Shaping a minibinder against a winged helix protein

The surface covered by the binder ran along one target helix, across a short loop and onto neighbouring helices, mixing basic side chains with hydrophobic and polar ones. It belonged to a winged helix DNA-binding protein from Acidobacteriota, possibly one domain of a longer chain. Every structure and every effect on binding described here came from computation, not experiment.

The target sequence was: MPDTLTQASLGTLAAAVRRRLKHVVGARLVPFSLTIQQAWVMLVLLEQGPSSLHPLAQQVWMDDPTASRVVKAMVGRGLLRTQPDPRHGRRILISLTPEALPMAQGVQQIVAGIRASLVQGLSPAQQELLREGLLSMIANLDEMSADSADPAAAAS

The 93-residue binder began as: SEREATIARVNEFVEEYYRENMDEDDTPDDLIFQAAAILRHYADPAGRRTYEEIRAEFEEFLAARGRTAETLEEVLALFKEFTRYYVREYMGQ

A model of the two together, with the target as the first chain:
């Protein structure tokens, strides 16, 4: 496996990093009985305070039905609470319970530790170069997708 | 019983992880990795076995029964059977 990766393309390496990072994060969340998506919801609410469903879903890259199911599961565990939004009675405001705060802080520490360990052995200059390279590759892929999905070509 | 509660807890969490964190880019092995981590946590808290050993046991379990797990859905179903087998054979020994 390692020898195969040393000859892999940048795209293959990026996929390999994503997959391995997901394994590390998922495993470290097991003692909290949290999925990765539940942990991100918890962190967003810890850092930004109460939120309605749609903005929360956008921040954690979920569609609204999926976010609703995740939030409902977390409410059932006493990790989140919901209440009517006092400014907009048809909307639901989602927040962490006081009981969930220690867990949210523990998750925050785990994520911070993983981020630090991920870049161990890279100088700040190497980290910045890597960031710039990844952003450039993302921009190139976005351009290629826009060209392929040209509405004029699709309509013809 | 404690064993039945453990089996239920493992199955519930594995299924929840699958629903919330897996997409079309993930492989059966990705789910097996996480399922093994969950099973290990609840059924082997002393850490007597590694993830690799539990994964190897799962593969042997399937091979002994002439089964394969080639999709995420197949892993879900077969890992539930394996969890019951594993808990009965190893938990509390």
């Amino acid at each position: 496996m390692p020898d195969t990766l040393t000859q892999a393309s940048l795209g293959t390496l990026a996929a390999a990093v994503r997959r391995r990072l997901k394994h590390v994060v998922g495993a470290r969340l097991v003692p909290f009985s949290l999925t990765i998506q539940q942990a991100w919801v918890m962190l967003v609410l810890l850092e930004q305070g109460p939120s309605s469903l749609h903005p929360l879903a956008q921040q954690v890259w979920m569609d609204d039905p999926t976010a609703s199911r995740v939030v409902k599961a977390m409410v059932g565990r006493g990790l989140l609470r919901t209440q009517p939004d006092p400014r907009h009675g048809r909307r639901i405001l989602i927040s962490l319970t006081p009981e969930a705060l220690p867990m949210a802080q523990g998750v925050q520490q785990i994520v911070a530790g993983i981020r630090a360990s991920l870049v161990q052995g890279l100088s700040p200059a190497q980290q910045e170069l890597l960031r710039e390279g990844l952003l450039s590759m993302i921009a190139n892929l976005d351009e290629m997708s826009a060209d392929s999905a040209d509405p004029a070509a699709a309509a013809s | 019983s404690e064993r039945e509660a453990t089996i239920a807890r493992v199955n519930e969490f594995v299924e929840e992880y699958y629903r919330e964190n897996m997409d079309e880019d993930d492989t059966p092995d990705d789910l097996i990795f996480q399922a093994a981590a969950i099973l290990r946590h609840y059924a082997d808290p002393a850490g007597r076995r590694t993830y690799e050993e539990i994964r190897a046991e799962f593969e042997e379990f399937l091979a002994a029964r002439g089964r394969t797990a080639e999709t995420l859905e197949e892993v879900l179903a077969l890992f539930k059977e394996f969890t019951r087998y594993y808990v009965r054979e190893y938990m509390g020994q």

Its first two helices and their connecting loop faced the target. All changes were made in the binder, and each mutant was compared with the template, the best design up to that point.

The first mutant, Y85E, scored level with the template and was not kept. Position 85, in the fourth helix, made no lasting target contact as tyrosine or glutamate.

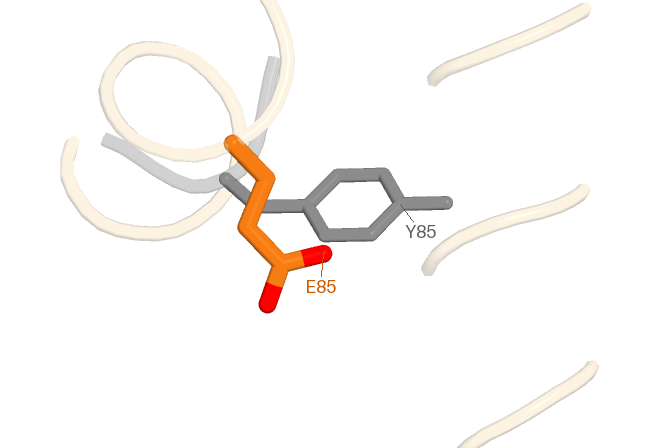
The Y85E site is shown with no target residue near enough to draw; close-ups use gray for the old side chain, orange for the new and blue for target residues. Throughout, dashed lines are the polar contacts of just the one model drawn; the text counts only contacts that most of the models share.

R9Q, E20K, D30E and Y42M together scored far below the template. The binder's R9 and Y42 had hydrogen-bonded to target S33, its E20 to target T35 and Q38, and its D30 had formed a salt bridge with target R19. The mutant could not be placed reliably, and no single change could be blamed.

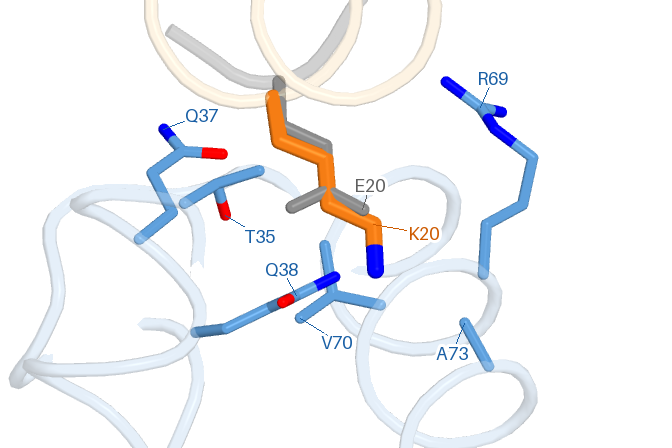
E20K is shown laid onto the template's pose, with target T35, Q37, Q38, R69, V70 and A73.

D26P underperformed in silico. The loop aspartate had paired with target K22, and with proline the binding pose became uncertain. Proline removes the charge and also restricts the backbone, and either could have mattered.

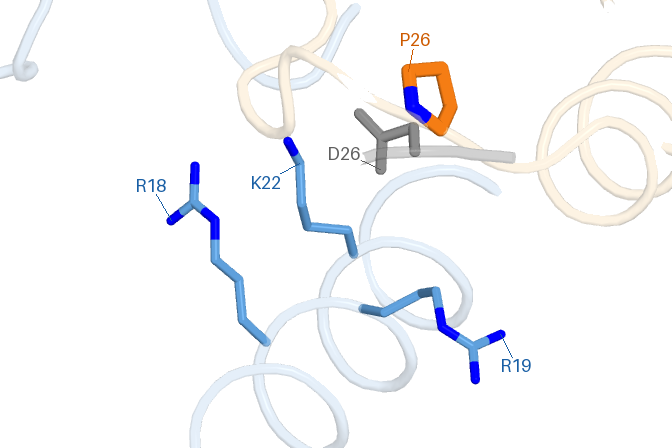
D26P is shown with target R18, R19 and K22.

E16K was predicted to diminish binding sharply. In the first helix, E16 had rested against target T35 and hydrogen-bonded to target Q38. Lysine gave no dependable pose, perhaps because it could not accept that bond and brought positive charge toward a basic surface.

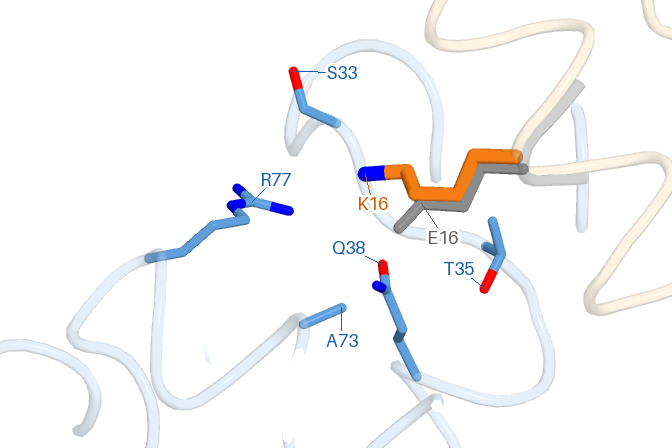
E16K is shown with target S33, T35, Q38, A73 and R77.

R3L left the score essentially unchanged and was dropped. Neither residue at this early position in the first helix engaged the target, although the binder's F13 lost its contact with target T35.

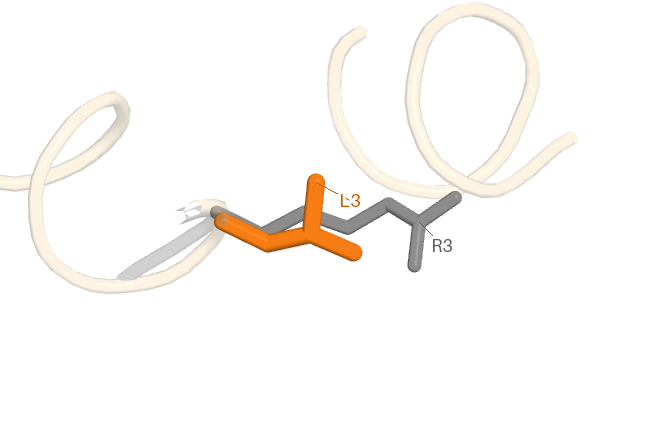
The R3L site is shown with no target residue near enough to draw.

R9H was predicted to boost binding and became the template. Arginine, in the first helix, had hydrogen-bonded to target S33 but lay near the like charge of target R77. Histidine kept the bond without that pairing, and the binder's Y42 gained a hydrogen bond to the backbone of target V30. Relief of repulsion was a plausible reason for the gain.

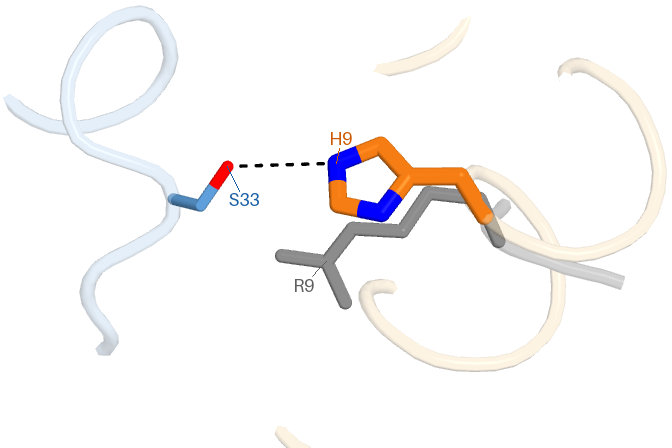
R9H is shown with target S33.

The mutant combining F13Y, F33S, A37F and Y42I scored far below the new template. Y13 still lay against target V30, S33 and L34 and added a bond to the L34 backbone, while the new F37 leaned on target A27. But serine at 33 gave up the ring's contacts with target H23 and A27, and isoleucine at 42 lost those with target V30 and S33. The binder's H9 also let go of target S33, and its E20 of target Q38. These losses apparently outweighed the additions.

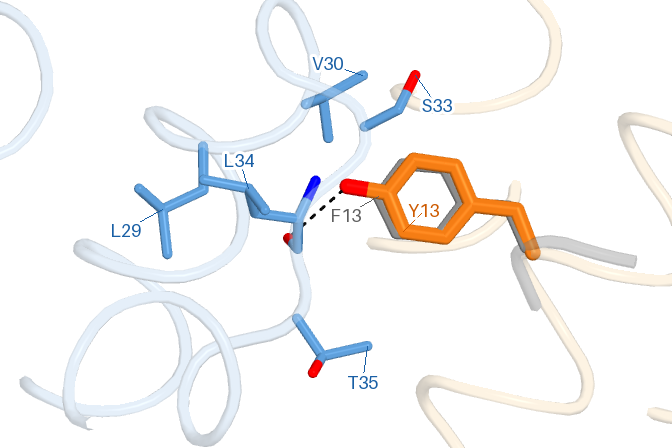
F13Y is shown with target L29, V30, S33, L34 and T35.

D23G made no appreciable difference in silico and was not adopted. Glycine removed the loop's salt bridge to target R18, suggesting that this pair contributed little.

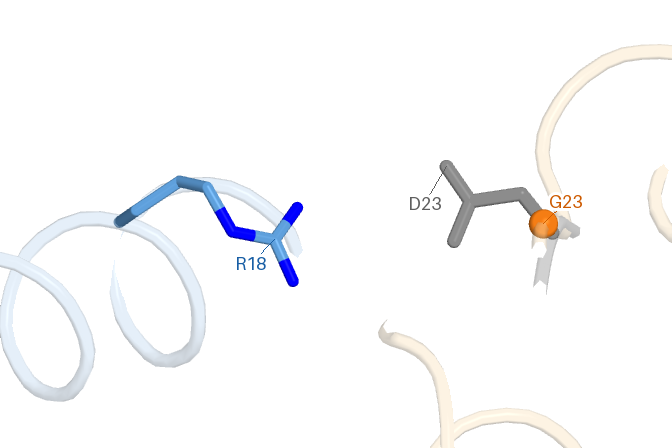
D23G is shown with target R18.

E16K, E20A, D25S and Q34T jointly underperformed by a wide margin in silico. The binder's two glutamates had gripped target T35 and Q38, its D25 backbone had bonded to target R19, and its Q34 to the backbone of target G26. No trustworthy pose emerged. E16K had done as much alone, so little could be learned about the other changes.

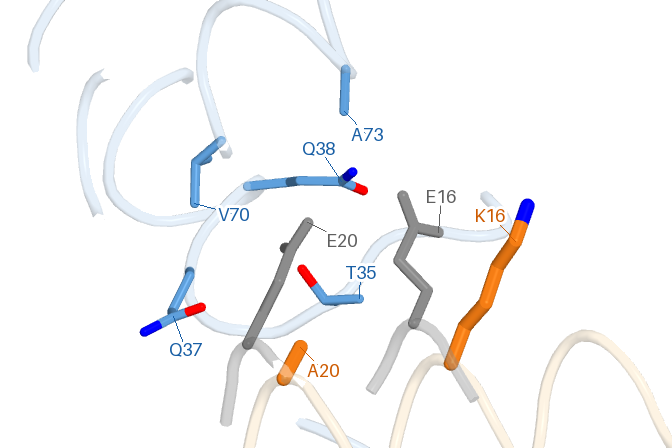
E20A and E16K are shown with target T35, Q37, Q38, V70 and A73.

N21D outperformed the template in silico and replaced it. At the end of the binder's first helix, asparagine had bonded to the backbone of target I36 and, through its own backbone, to target K22. Aspartate kept both, added a bond to the backbone of target Q37 and settled against T35, though the binder's Y17 lost touch with I36. Target I36 and Q37 begin a helix, where free backbone NH groups probably suited a carboxylate.

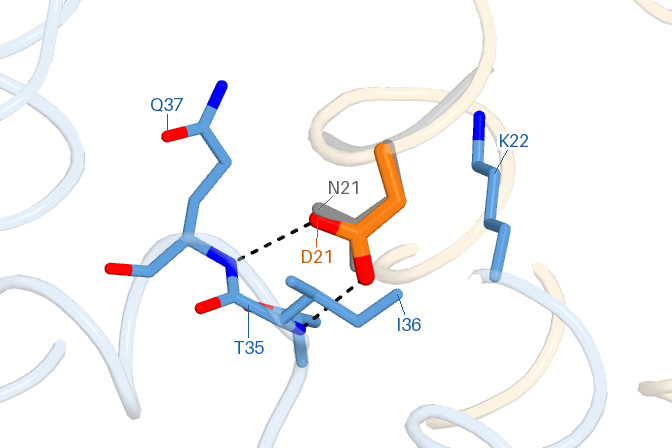
N21D is shown with target K22, T35, I36 and Q37.

D25E scored about the same as the template, which stayed in place. The longer loop side chain turned a glancing contact with target R18 into a salt bridge, while the binder's Y42 stopped nestling against target V30. The added charge pair brought no net predicted benefit.

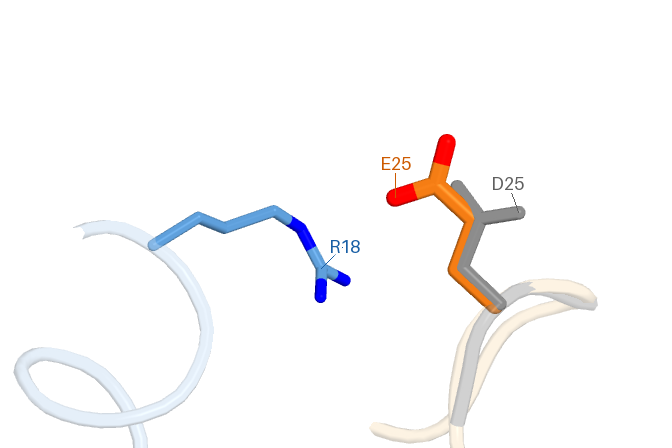
D25E is shown with target R18.

F13H was predicted to diminish binding greatly. Phenylalanine, in the first helix, had covered target V30, S33 and L34, and histidine no longer reached L34. The binder's H9 also lost its bond to target S33, and Y42 its hold on target V30. A smaller, more polar ring seemed to unsettle the whole cluster.

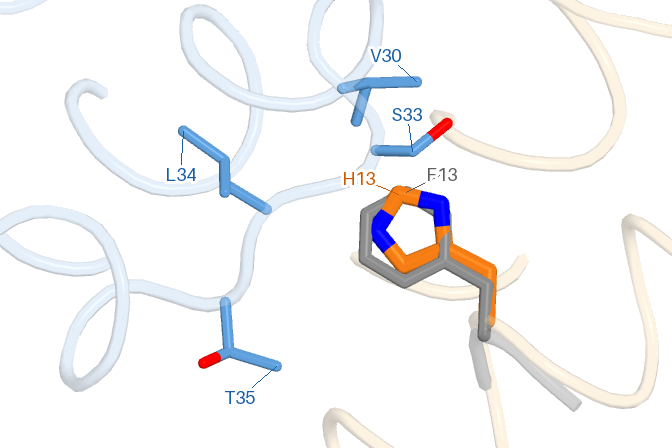
F13H is shown with target V30, S33, L34 and T35.

D23G, tried on the current template, again scored level and was set aside. The salt bridge to target R18 vanished, and glycine only grazed target K22.

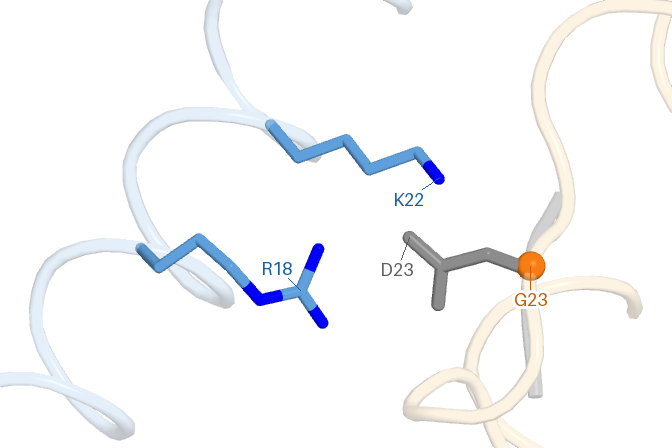
D23G is shown with target R18 and K22.

F13L, M22E, D23K and D30E together scored far below the template. The changes removed the ring over target V30, S33 and L34, put an acid in the binder's loop, reversed the charge facing target R18 and lengthened the acid that met target R19 and H23. With no reliable pose, their effects could not be separated.

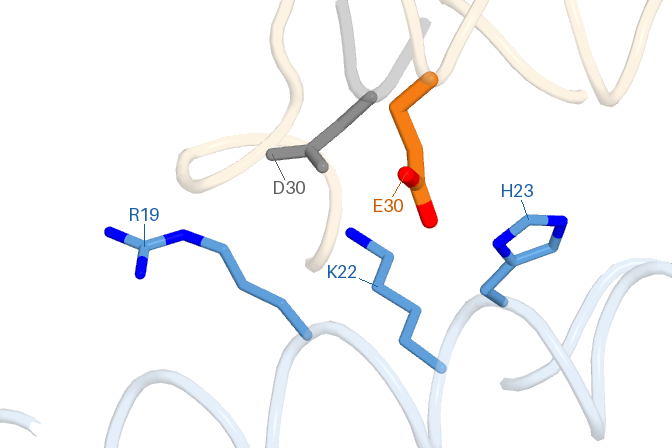
D30E is shown with target R19, K22 and H23.

D26S, F33Y, A36V and A43G scored above the template, and all were carried forward. Serine surrendered the salt bridges to target R18 and K22, but the binder's D23 picked up K22. In the second helix, Y33 lay against target H23 as phenylalanine had, V36 and G43 made no sustained target contact, and Q34 gained a bond to the backbone of target A27. No one change could take the credit. Still, the charge at 26 was evidently dispensable here, hinting that proline's earlier cost came from its backbone constraint.

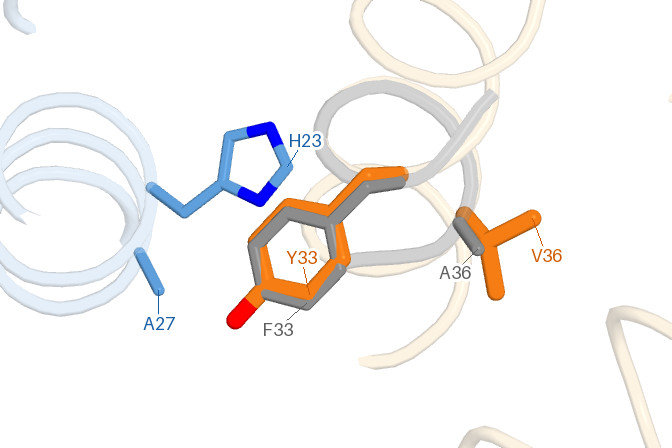
F33Y and A36V are shown with target H23 and A27.

F13Y, S26D, Q34I and R49S were predicted to leave binding much as it was, and were not retained. Y13 preserved the ring contacts and added bonds to the backbone of target L29 and L34, while D26 took target K22 back from the binder's D23. I34 stayed against target G26 but lost glutamine's backbone bonds, and loop position 49 remained out of contact. Gains and losses may have cancelled.

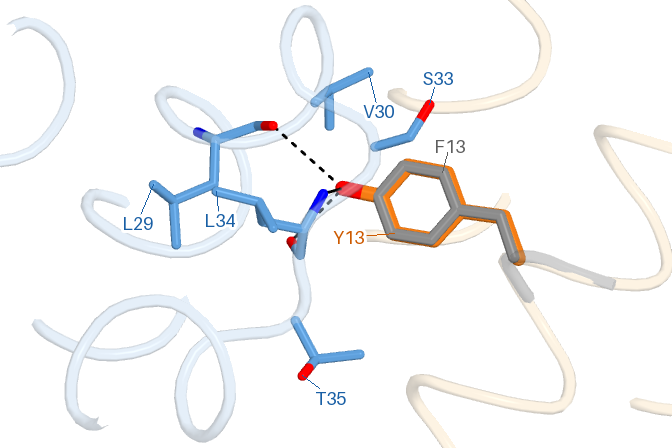
F13Y is shown with target L29, V30, S33, L34 and T35.

I38L scored below the template. Isoleucine, in the second helix, had pressed against target V30, which leucine merely brushed. The binder's F13 also slipped off target V30 and L34, and its Q34 lost the bond to target A27. Side-chain shape seemed to matter here as well as hydrophobicity.

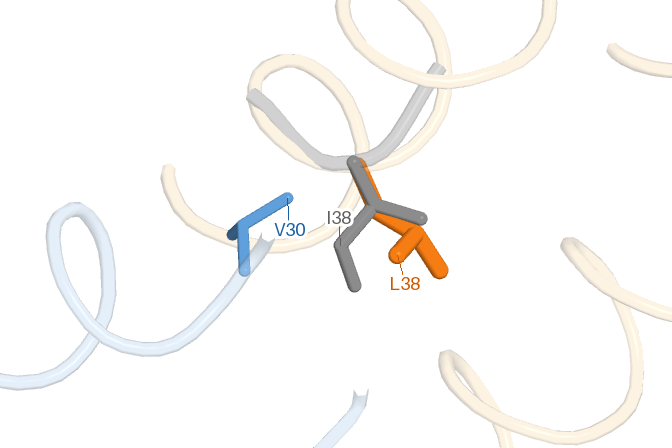
I38L is shown with target V30.

Y42I underperformed heavily in silico. The second-helix tyrosine had lain against target V30 and hydrogen-bonded to target S33 and the backbone of V30 and P31. Isoleucine kept none of this, and the binder's H9 again lost target S33. It presumably lacked both the reach and the hydroxyl, and this change alone could have accounted for the poor showing of the earlier mutant containing it.

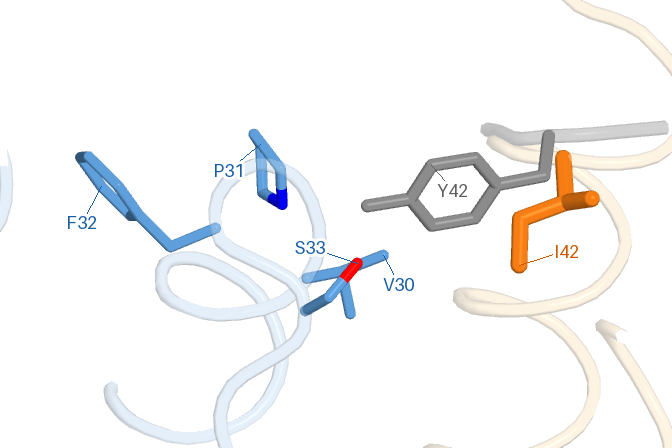
Y42I is shown with target V30, P31, F32 and S33.

The best design overall carried R9H, N21D, D26S, F33Y, A36V and A43G. It scored far above the start, with a confidently predicted interface.

Its sequence was: SEREATIAHVNEFVEEYYREDMDEDSTPDDLIYQAVAILRHYGDPAGRRTYEEIRAEFEEFLAARGRTAETLEEVLALFKEFTRYYVREYMGQ

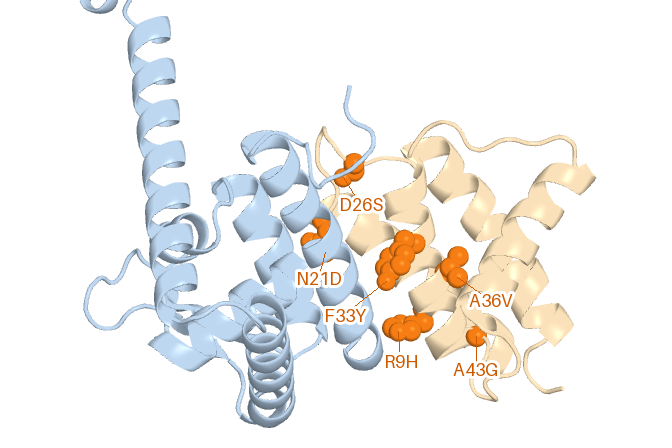
The final complex is shown with the target in pale blue, the binder in pale orange and side chains that differ from the start as orange spheres.

The predictions favored a close fit around target V30, S33 and L34. On the binder, that meant a large aromatic ring at 13, isoleucine at 38, tyrosine at 42 and histidine at 9, which bonded to target S33 without facing R77 with a like charge. They also favored aspartate at 21 against the backbone of target I36 and Q37. The binder's E20 at target T35 and Q38, D30 at target R19 and H23, aromatic residue 33 at target H23, Q34 at target G26 and A27, and H41 at target V30 and P31 completed the modelled interface, though none was tested alone.

Salt bridges from the binder's loop appeared to count for little. The changes that the predictions argued against on their own were lysine at 16, proline at 26, histidine at 13, leucine at 38 and isoleucine at 42.